Substitutions in a nanobody against a glycosyl transferase family 28 protein

The target is a glycosyl transferase family 28 C-terminal domain-containing protein.

Target sequence: MITVTLGTIPFAFNRAIDWLERLLSAGVISESVFVQHGTTDVSILAKYSFVTTTPIVETSFLMKTIGESRLIVSHAGQGLTRGLAAQGACFILVPRLSRYNEHIDDHQLWFARGVEKLGITHCTSLDNFEQAVKCPPPSFKGQIFDEPRLAEHLMQIYPR

Starting nanobody, numbered sequentially rather than by an antibody scheme: QVQLVESGGGLVQAGGSLRLSCAASGRTSNLRYMGWFRQAPGKEREFVAAIEWSDGSTYYADSVKGRFTISRDNAKNTVYLQMNSLKPEDTAVYYCAALVYDTDDLFADEIFYWGQGTQVTVSS

In silico complex, binder last:
């Protein structure tokens, strides 16, 4: 099973859903998919019977679903990434970008670049996303510091 | 756990000005951003402006750049939106928003708190 998590912020992440749909239509993904999508429109996924979508889930349900997944595709949220790394999940990040109105600023991109040195993969193009889904990175287990401002700290160390 | 109270909405002629304010109370120690969204009838809620609480950096939607100014009073946990050169297209319910990181849960992420909304009506 593949799990896709987009967070719950009030910005749509249409680009991530469009990328997922293209891999589904191309047959690159042919297994069960669970999508936690917040405020993002997922109606384009309704034609795939093996895709389940839910706007919001409780933490305990998310932890169980992650344990059942061979790959997690996650927005580059600091909290979600910390939890994935703590569980030793196999995951890839897709950072939200301000130029597409996916967030207020580019702090998810800065965060993703900062944790790349730890071996955590992120994707900013459809081609990189497809390759990472076909050939996922190894599982990553580690402690990412749980400070509320981790993205800002990484920005100070690794400027844009 | 954060409460937001907006004020300052109303009816104004095109080209006029309004100043919105929003006071935050409750658990504000993890406050990352405060700002404003708006929702016109039949449309989705859209981002207007935000200020980063730690360093005062400001962010604006393209549709309001140069006309709207966001500012803050840290002592009062209050954000302000000065809206100048108002257009009929600015007519909407304006919602104060606060972004907080919740570190209490393992998978905790960005949490948005919302005010009740204040109506801004710009007549031509």
């Amino acid at each position: 099973m593949i799990t896709v998590t987009l967070g719950t912020i009030p910005f749509a992440f249409n680009r991530a859903i469009d990328w997922l749909e293209r891999l589904l239509s191309a047959g690159v993904i042919s297994e069960s998919v669970f999508v936690q999508h917040g405020t993002t429109d997922v109606s384009i996924l309704a034609k795939y019977s093996f895709v389940t979508t839910t706007p919001i889930v409780e933490t305990s349900f998310l932890m169980k679903t992650i344990g059942e997944s061979r790959l997690i595709v996650s927005h580059a949220g600091q909290g979600l990434t910390r939890g994935l790394a703590a569980q030793g999940a196999c995951f890839i990040l897709v950072p939200r970008l301000s130029r597409y109105n996916e967030h207020i600023d580019d702090h998810q991109l800065w965060f993703a670049r900062g944790v790349e040195k730890l071996g955590i993969t992120h994707c900013t193009s459809l081609d990189n996303f497809e390759q990472a889904v076909k050939c996922p990175p190894p599982s990553f287990k580690g402690q990412i510091f749980d400070e509320p401002r981790l993205a800002e700290h990484l920005m100070q160390i690794y400027p844009r | 756990q954060v409460q937001l109270v907006e004020s300052g909405g109303g009816l104004v002629q095109a080209g006029g000005s309004l100043r919105l304010s929003c006071a935050a109370s409750g658990r504000t120690s993890n406050l990352r951003y405060m700002g404003w969204f708006r929702q016109a009838p039949g449309k989705e809620r859209e981002f207007v402006a935000a200020i980063e609480w730690s360093d005062g950096s400001t962010y604006y939607a393209d549709s309001v750049k140069g006309r709207f100014t966001i500012s803050r009073d840290n002592a009062k946990n209050t954000v302000y939106l000065q809206m100048n050169s108002l257009k009929p297209e600015d007519t909407a319910v304006y919602y104060c928003a606060a972004l907080v990181y919740d570190t209490d849960d393992l998978f905790a992420d960005e949490i948005f708190y919302w005010g009740q909304g204040t109506q801004v009506t710009v007549s031509s």

All structures and binding effects here are computed, not measured, and may be mistaken.

1. The first mutant carries p.Glu110Leu in CDR3. In the parent, which is the starting nanobody, Glu110 lies against target Ile9 and His103 and hydrogen-bonds to His103 and His107. The substitution is predicted to destabilize the complex severely. No reliable binding mode emerges, probably because leucine cannot accept hydrogen bonds from the histidines.

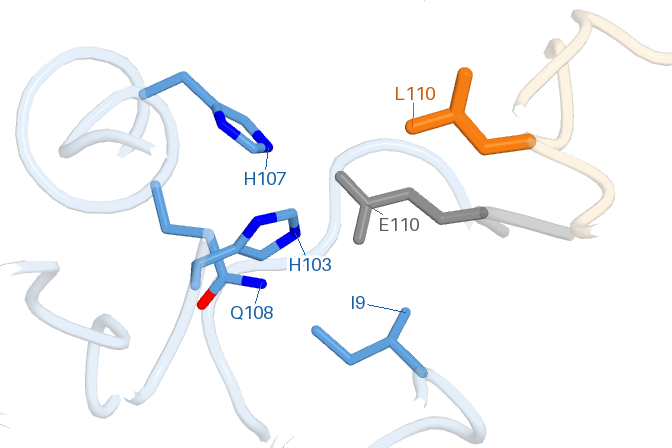
Binder p.Glu110Leu laid onto the parent's pose, with the old side chain gray, the new one orange and target Ile9, His103, His107 and Gln108 blue. Only one of the repeated predictions is pictured each time, with dashes for its possible hydrogen bonds; the discussion ignores those that don't recur across predictions.

2. In p.Tyr59His/p.Glu110Leu, the same substitution is joined by one at CDR2 Tyr59, which rests on target Ile104 and Asp105. Predicted affinity is badly compromised. The mutant cannot be placed with confidence, and since p.Glu110Leu alone has that effect, the histidine's contribution is unknown.

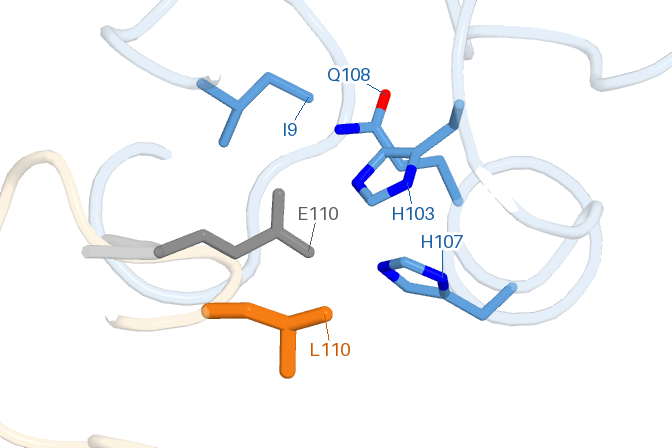
Binder p.Glu110Leu with target Ile9, His103, His107 and Gln108.

3. The pair p.Glu52Lys/p.Phe112Lys replaces CDR2 Glu52, close to the like charge of target Asp105, and CDR3 Phe112, which covers target Ile9 and Pro10. When it is introduced into the parent, modelled binding is weakened. Lys52 only grazes target Asp105, Lys112 finds no lasting partner, and the nanobody shifts, its Arg32 pairing with target Glu147. Losing the aromatic cover may outweigh any relief of charge repulsion.

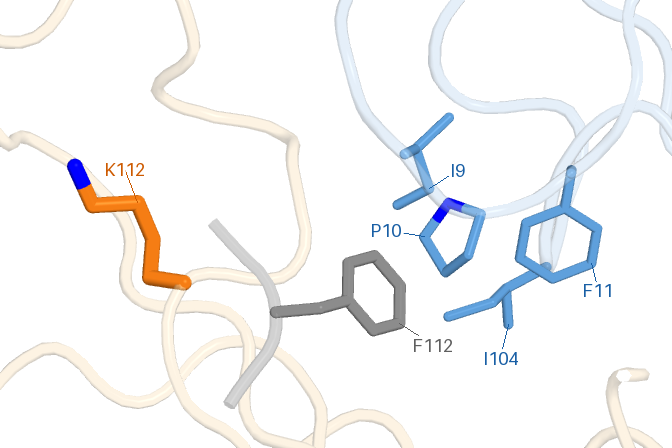
Binder p.Phe112Lys with target Ile9, Pro10, Phe11 and Ile104.

4. In p.Phe107Val/p.Glu110Tyr, the histidine-binding glutamate changes along with CDR3 Phe107, which sits among target Thr59, Leu62, Met63, Ile66, Leu80, Gly83 and Gln87. This yields a binder expected to grip far less firmly than the parent. Its position on the target is unresolved. Valine may underfill the largely nonpolar pocket and tyrosine may fit poorly between the histidines, but the effects are not separated.

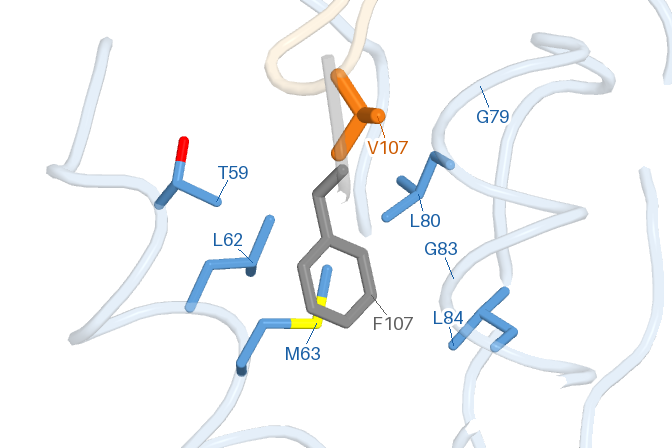
Binder p.Phe107Val with target Thr59, Leu62, Met63, Leu80 and Gly83.

5. The substitutions p.Glu52Asp/p.Tyr101Leu shorten the acid near target Asp105 and replace CDR3 Tyr101, which only brushes target His107. With both installed, the nanobody is predicted to be a far superior binder, and it becomes the parent. Leu101 settles against target His107, while binder Phe107 gains a main-chain hydrogen bond with target Gly79 and loses contact with Leu80. Asp52 still faces a like charge, so better seating of CDR3 is a plausible reason, though neither substitution can be credited alone.

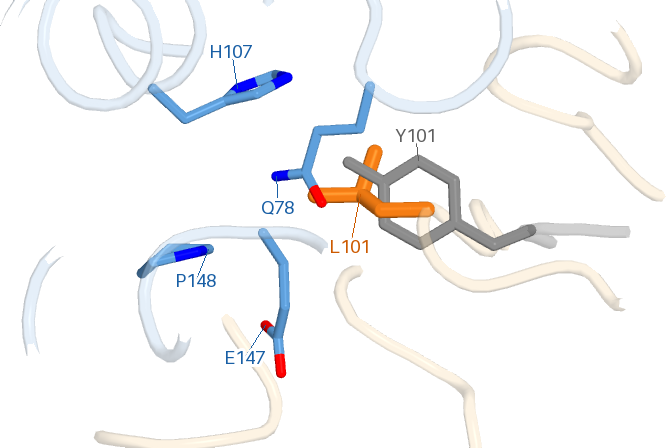
Binder p.Tyr101Leu with target Gln78, His107, Glu147 and Pro148.

6. Mutant p.Tyr59Asp/p.Asp109Tyr alters the ring over target Ile104 and Asp105, together with CDR3 Asp109, which hydrogen-bonds to target His75 and the backbone of Gly79 and Leu80. For this pair, computed binding is much lower. No dependable complex results. Tyrosine is probably too large for the aspartate's polar niche, and Asp59 would bring more negative charge toward target Asp105.

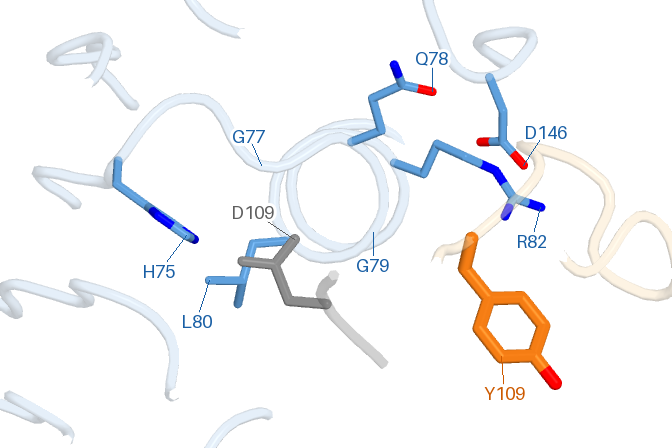
Binder p.Asp109Tyr laid onto the parent's pose, with target His75, Gly77, Gly79 and Leu80.

7. The substitution p.Tyr33Phe removes the hydroxyl from CDR1 Tyr33, which contacts target Ile104 and Asp105 and hydrogen-bonds to Asp105 and His107. It is predicted to stabilize the complex, and this mutant becomes the parent. The ring keeps its packing, while binder Arg32 now forms a salt bridge with target Asp105 and leans on His107. The hydroxyl's departure appears to free these partners for a more favorable pairing.

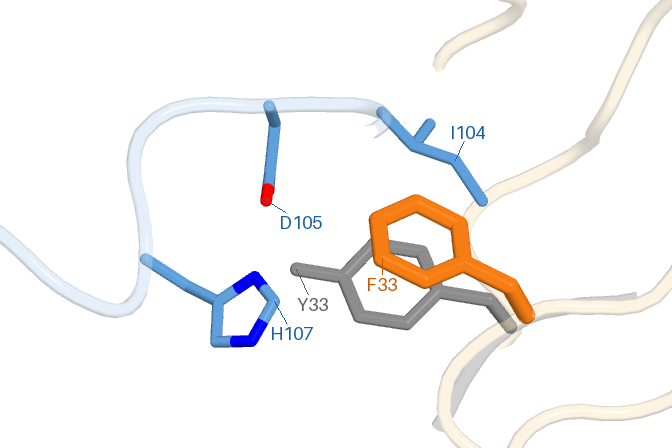
Binder p.Tyr33Phe with target Ile104, Asp105 and His107.

8. At the same position, p.Phe33Trp enlarges the ring that meets target Ile104 and Asp105. Predicted affinity is heavily compromised. Trp33 holds only Ile104, and binder Arg32 parts from target His107. The indole is probably too bulky to preserve the arrangement that phenylalanine allows.

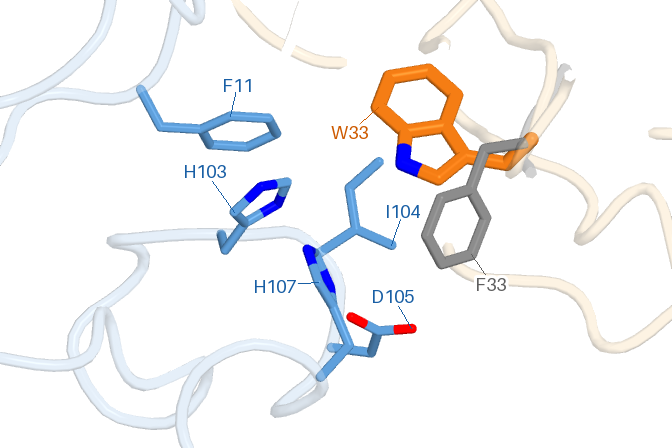
Binder p.Phe33Trp with target Phe11, His103, Ile104, Asp105 and His107.

9. The pair p.Asp52Met/p.Phe107Leu replaces the acid near target Asp105 and the ring lodged among target Thr59, Leu62, Met63, Ile66 and Gly83. When it enters the parent, modelled binding is greatly weakened. Met52 contacts target Ile104 and Asp105, but the pose shifts: Leu107 lies by target Gln36, Val57 and Leu62, and binder Asp109 loses its hydrogen bond to target His75. As in mutant 4, the pocket may need a full aromatic ring, although methionine could share responsibility.

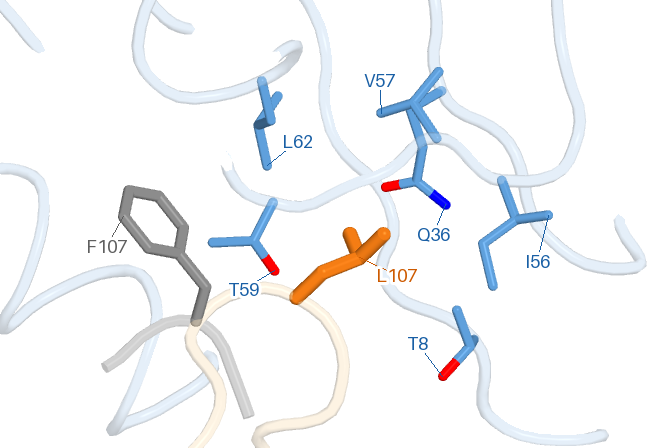
Binder p.Phe107Leu, with the parent laid onto the new pose, beside target Gln36, Val57, Thr59 and Leu62.

10. In p.Ala50Gly/p.Thr103Val, the residues changed are CDR2 Ala50, which touches target Ile104, and CDR3 Thr103, whose backbone hydrogen-bonds to target Arg82. The resulting binder is expected to hold the target much less firmly than the parent. Its placement is uncertain. Glycine removes a packing methyl group and adds flexibility, while valine might reshape CDR3, but the contacts do not settle the cause.

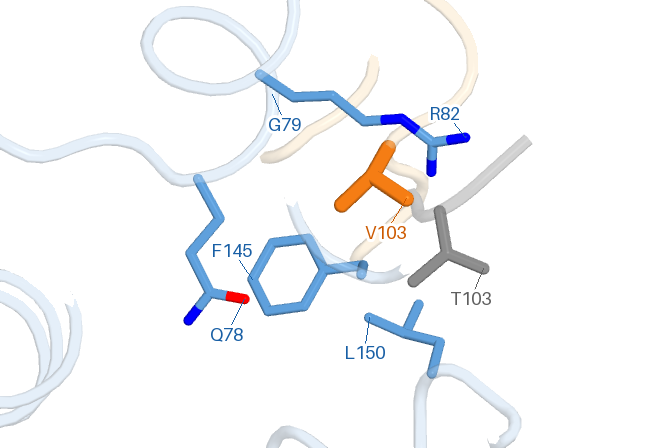
Binder p.Thr103Val with target Gln78, Gly79, Arg82, Phe145 and Leu150.

11. The substitution p.Asp104Glu lengthens a CDR3 acid in marginal contact with target Arg82. With it installed, the nanobody is predicted to be a roughly equivalent binder, and the parent is kept. Glu104 has no persistent partner, and the main-chain bond between binder Phe107 and target Gly79 disappears. Neither lost interaction seems to contribute much.

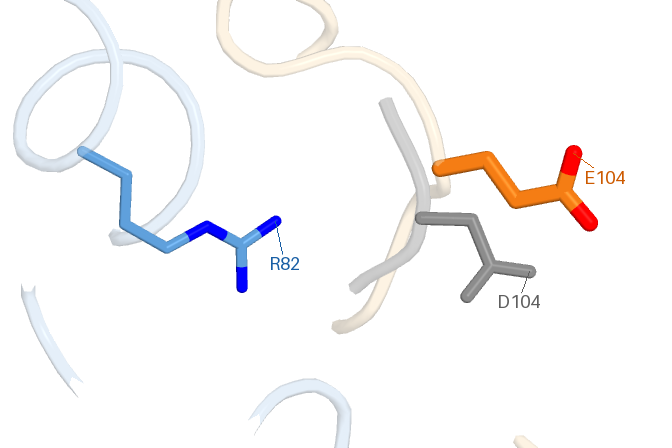
Binder p.Asp104Glu with target Arg82.

12. Mutant p.Asp104Leu/p.Phe112Ala changes that same acid and the ring over target Ile9 and Pro10. Computed binding is much lower. Leu104 makes no stable contact, Ala112 reaches only Pro10, and binder Glu110 loses its hydrogen bond to target His107. Because Asp104 is peripheral, the missing ring is the likelier cause, though it is not tested alone.

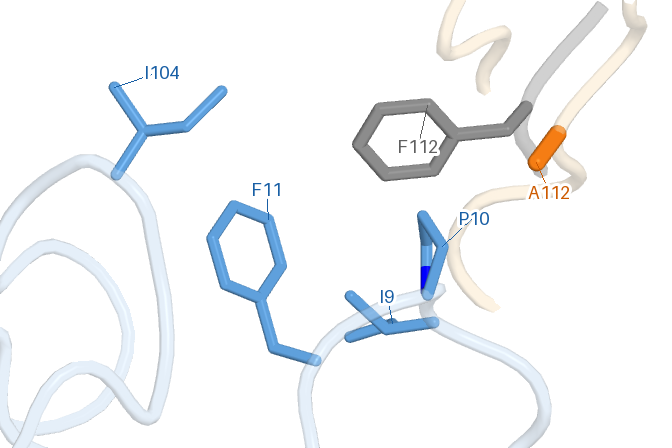
Binder p.Phe112Ala with target Ile9, Pro10, Phe11 and Ile104.

13. The pair p.Asp109Asn/p.Phe112Asp neutralizes the aspartate bonded to target His75 and puts an acid in place of the ring on target Ile9 and Pro10. It is predicted to destabilize the complex greatly. No clear binding mode remains. The His75 site may prefer a carboxylate, and a charge against nonpolar Ile9 and Pro10 would be costly to strip of water.

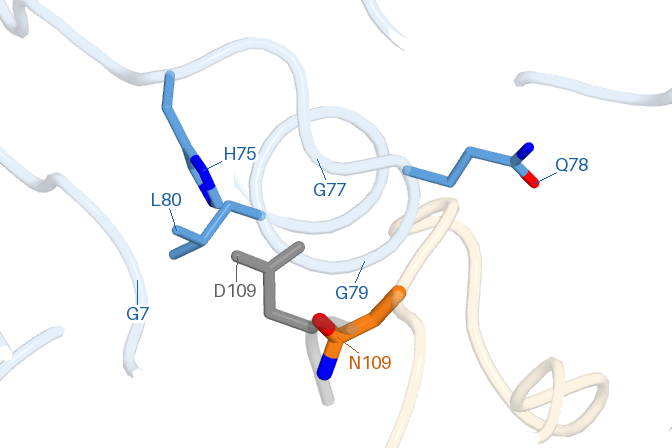
Binder p.Asp109Asn laid onto the parent's pose, with target His75, Gly77, Gly79 and Leu80.

14. In p.Tyr59Phe/p.Asp104Pro, the ring on target Ile104 and Asp105 sheds its hydroxyl, and proline replaces the acid skimming target Arg82. Predicted affinity is essentially unaltered, so the parent stays. Both new residues keep their predecessors' contacts, suggesting that position 59 works through its ring and that position 104 needs no charge.

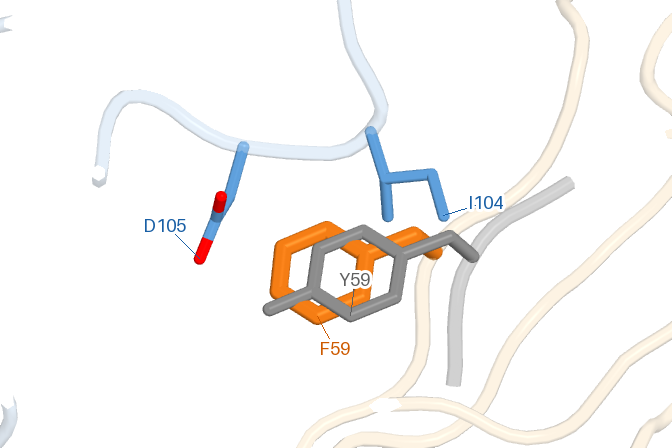
Binder p.Tyr59Phe with target Ile104 and Asp105.

15. The substitutions p.Arg32Ser/p.Leu99Ile affect CDR1 Arg32, which pairs with target Asp105 and touches His107, and CDR3 Leu99, at the fringe of target His103 and His107. When they are introduced, modelled binding is sharply weakened. The mutant has no trustworthy pose. Serine is probably too short to replace the arginine's contacts, though the branching of isoleucine may also disturb the base of CDR3.

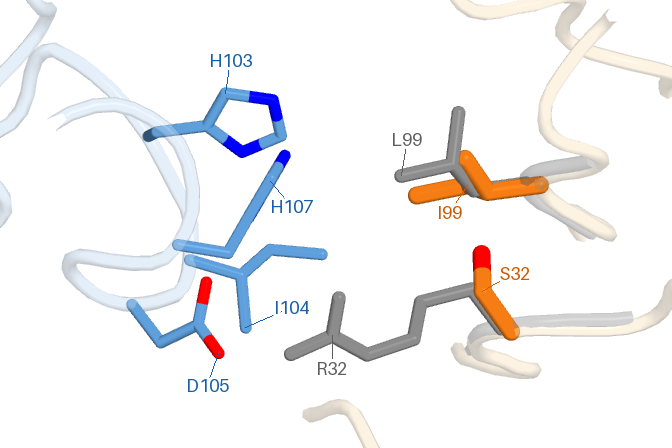
Binder p.Arg32Ser/p.Leu99Ile laid onto the parent's pose, with target His103, Ile104, Asp105 and His107.

16. The substitution p.Tyr59Met exchanges the ring on target Ile104 and Asp105 for a flexible chain. It yields a binder expected to grip far less firmly than the parent. Met59 retains only Ile104, binder Arg32 leaves target His107, and binder Thr103 loses its backbone bond to target Arg82. Since phenylalanine is tolerated in mutant 14, a broad, flat ring seems to matter more than nonpolar character alone.

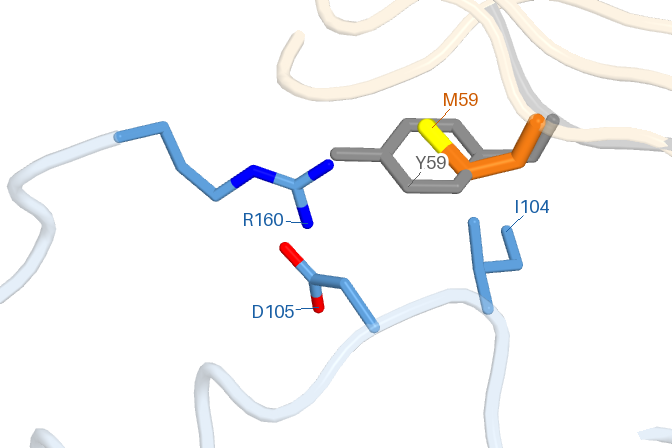
Binder p.Tyr59Met with target Ile104, Asp105 and Arg160.

17. Mutant p.Arg32Tyr/p.Asp104Gly replaces the arginine engaging target Asp105 and His107 and the acid bordering target Arg82. With both installed, the nanobody is predicted to be a superior binder, and it becomes the parent. Tyr32 hydrogen-bonds to target Asp105, lies along His107 and Arg149, and bonds to Arg149 through its backbone. Gly104 makes only glancing contacts, while binder Phe107 gains target Leu84 and Gln87 and gives up its bond to Gly79. The tyrosine's wider footprint and a more pliable CDR3 could both contribute.

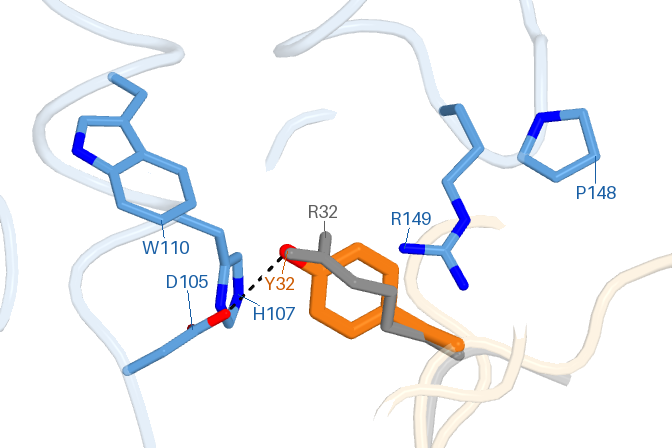
Binder p.Arg32Tyr with target Asp105, His107, Trp110, Pro148 and Arg149.

18. The pair p.Ser54Trp/p.Leu99Tyr enlarges CDR2 Ser54, which just reaches target Arg149, and Leu99, at the edge of target His103 and His107. For this mutant, computed binding is lower. Trp54 merely brushes target Glu152, whereas Tyr99 contacts both histidines and hydrogen-bonds to His107. Binder Leu106 gains contacts too, but Asp102 leaves target Gly79 and Phe107 leaves target Leu84 and Gln87, so the added bulk may push CDR3 into a poorer fit.

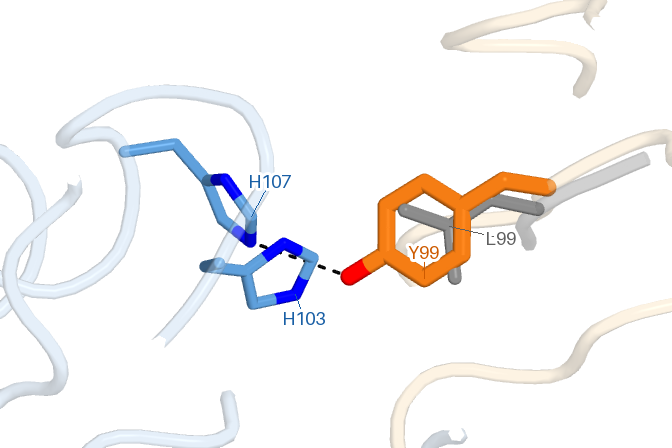
Binder p.Leu99Tyr with target His103 and His107.

The best design overall is mutant 17, which carries p.Arg32Tyr/p.Tyr33Phe/p.Glu52Asp/p.Tyr101Leu/p.Asp104Gly. It has a confidently modelled interface and is predicted to bind far better than the starting nanobody.

Final sequence: QVQLVESGGGLVQAGGSLRLSCAASGRTSNLYFMGWFRQAPGKEREFVAAIDWSDGSTYYADSVKGRFTISRDNAKNTVYLQMNSLKPEDTAVYYCAALVLDTGDLFADEIFYWGQGTQVTVSS

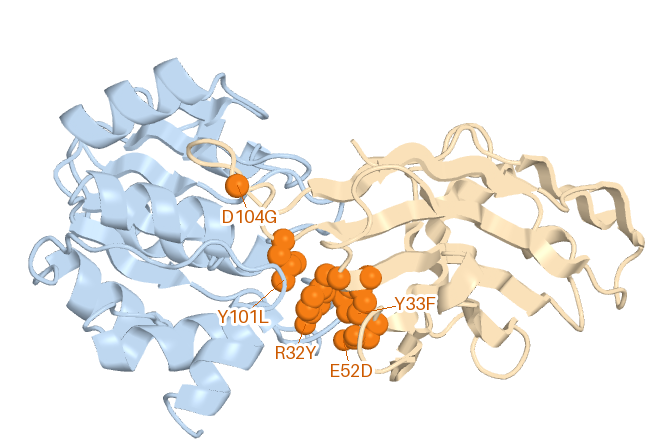
The whole final complex, with the target pale blue, the binder pale orange and side chains that differ from the start as orange spheres.

Against this target, the predictions favor a CDR3 that combines aromatic anchors with well-placed acids. Binder Phe107 fills the pocket around target Met63, Ile66 and Gly83, and binder Phe112, with framework Phe37, Phe47 and Trp114, covers target Ile9 to Phe11. Binder Asp109 hydrogen-bonds to target His75, and binder Glu110 to target His103, His107 and Gln108. Of these anchors, only Glu110 is tested alone.

Around target Ile104, Asp105 and His107, the predictions favor phenylalanine at binder position 33 and tyrosine or phenylalanine at 59. Binder Tyr32 with Gly104, and Asp52 with Leu101, are favored as pairs, and in the final model Asp52 forms a salt bridge with target Arg149. Binder position 104 accepts varied residues. The changes to avoid are shrinking or charging the aromatic anchors, replacing the acids at binder positions 109 and 110, and placing tryptophan at 33 or methionine at 59. Trimming binder positions 32 or 50, or enlarging 54 and 99, is also disfavored, though only on the evidence of paired substitutions.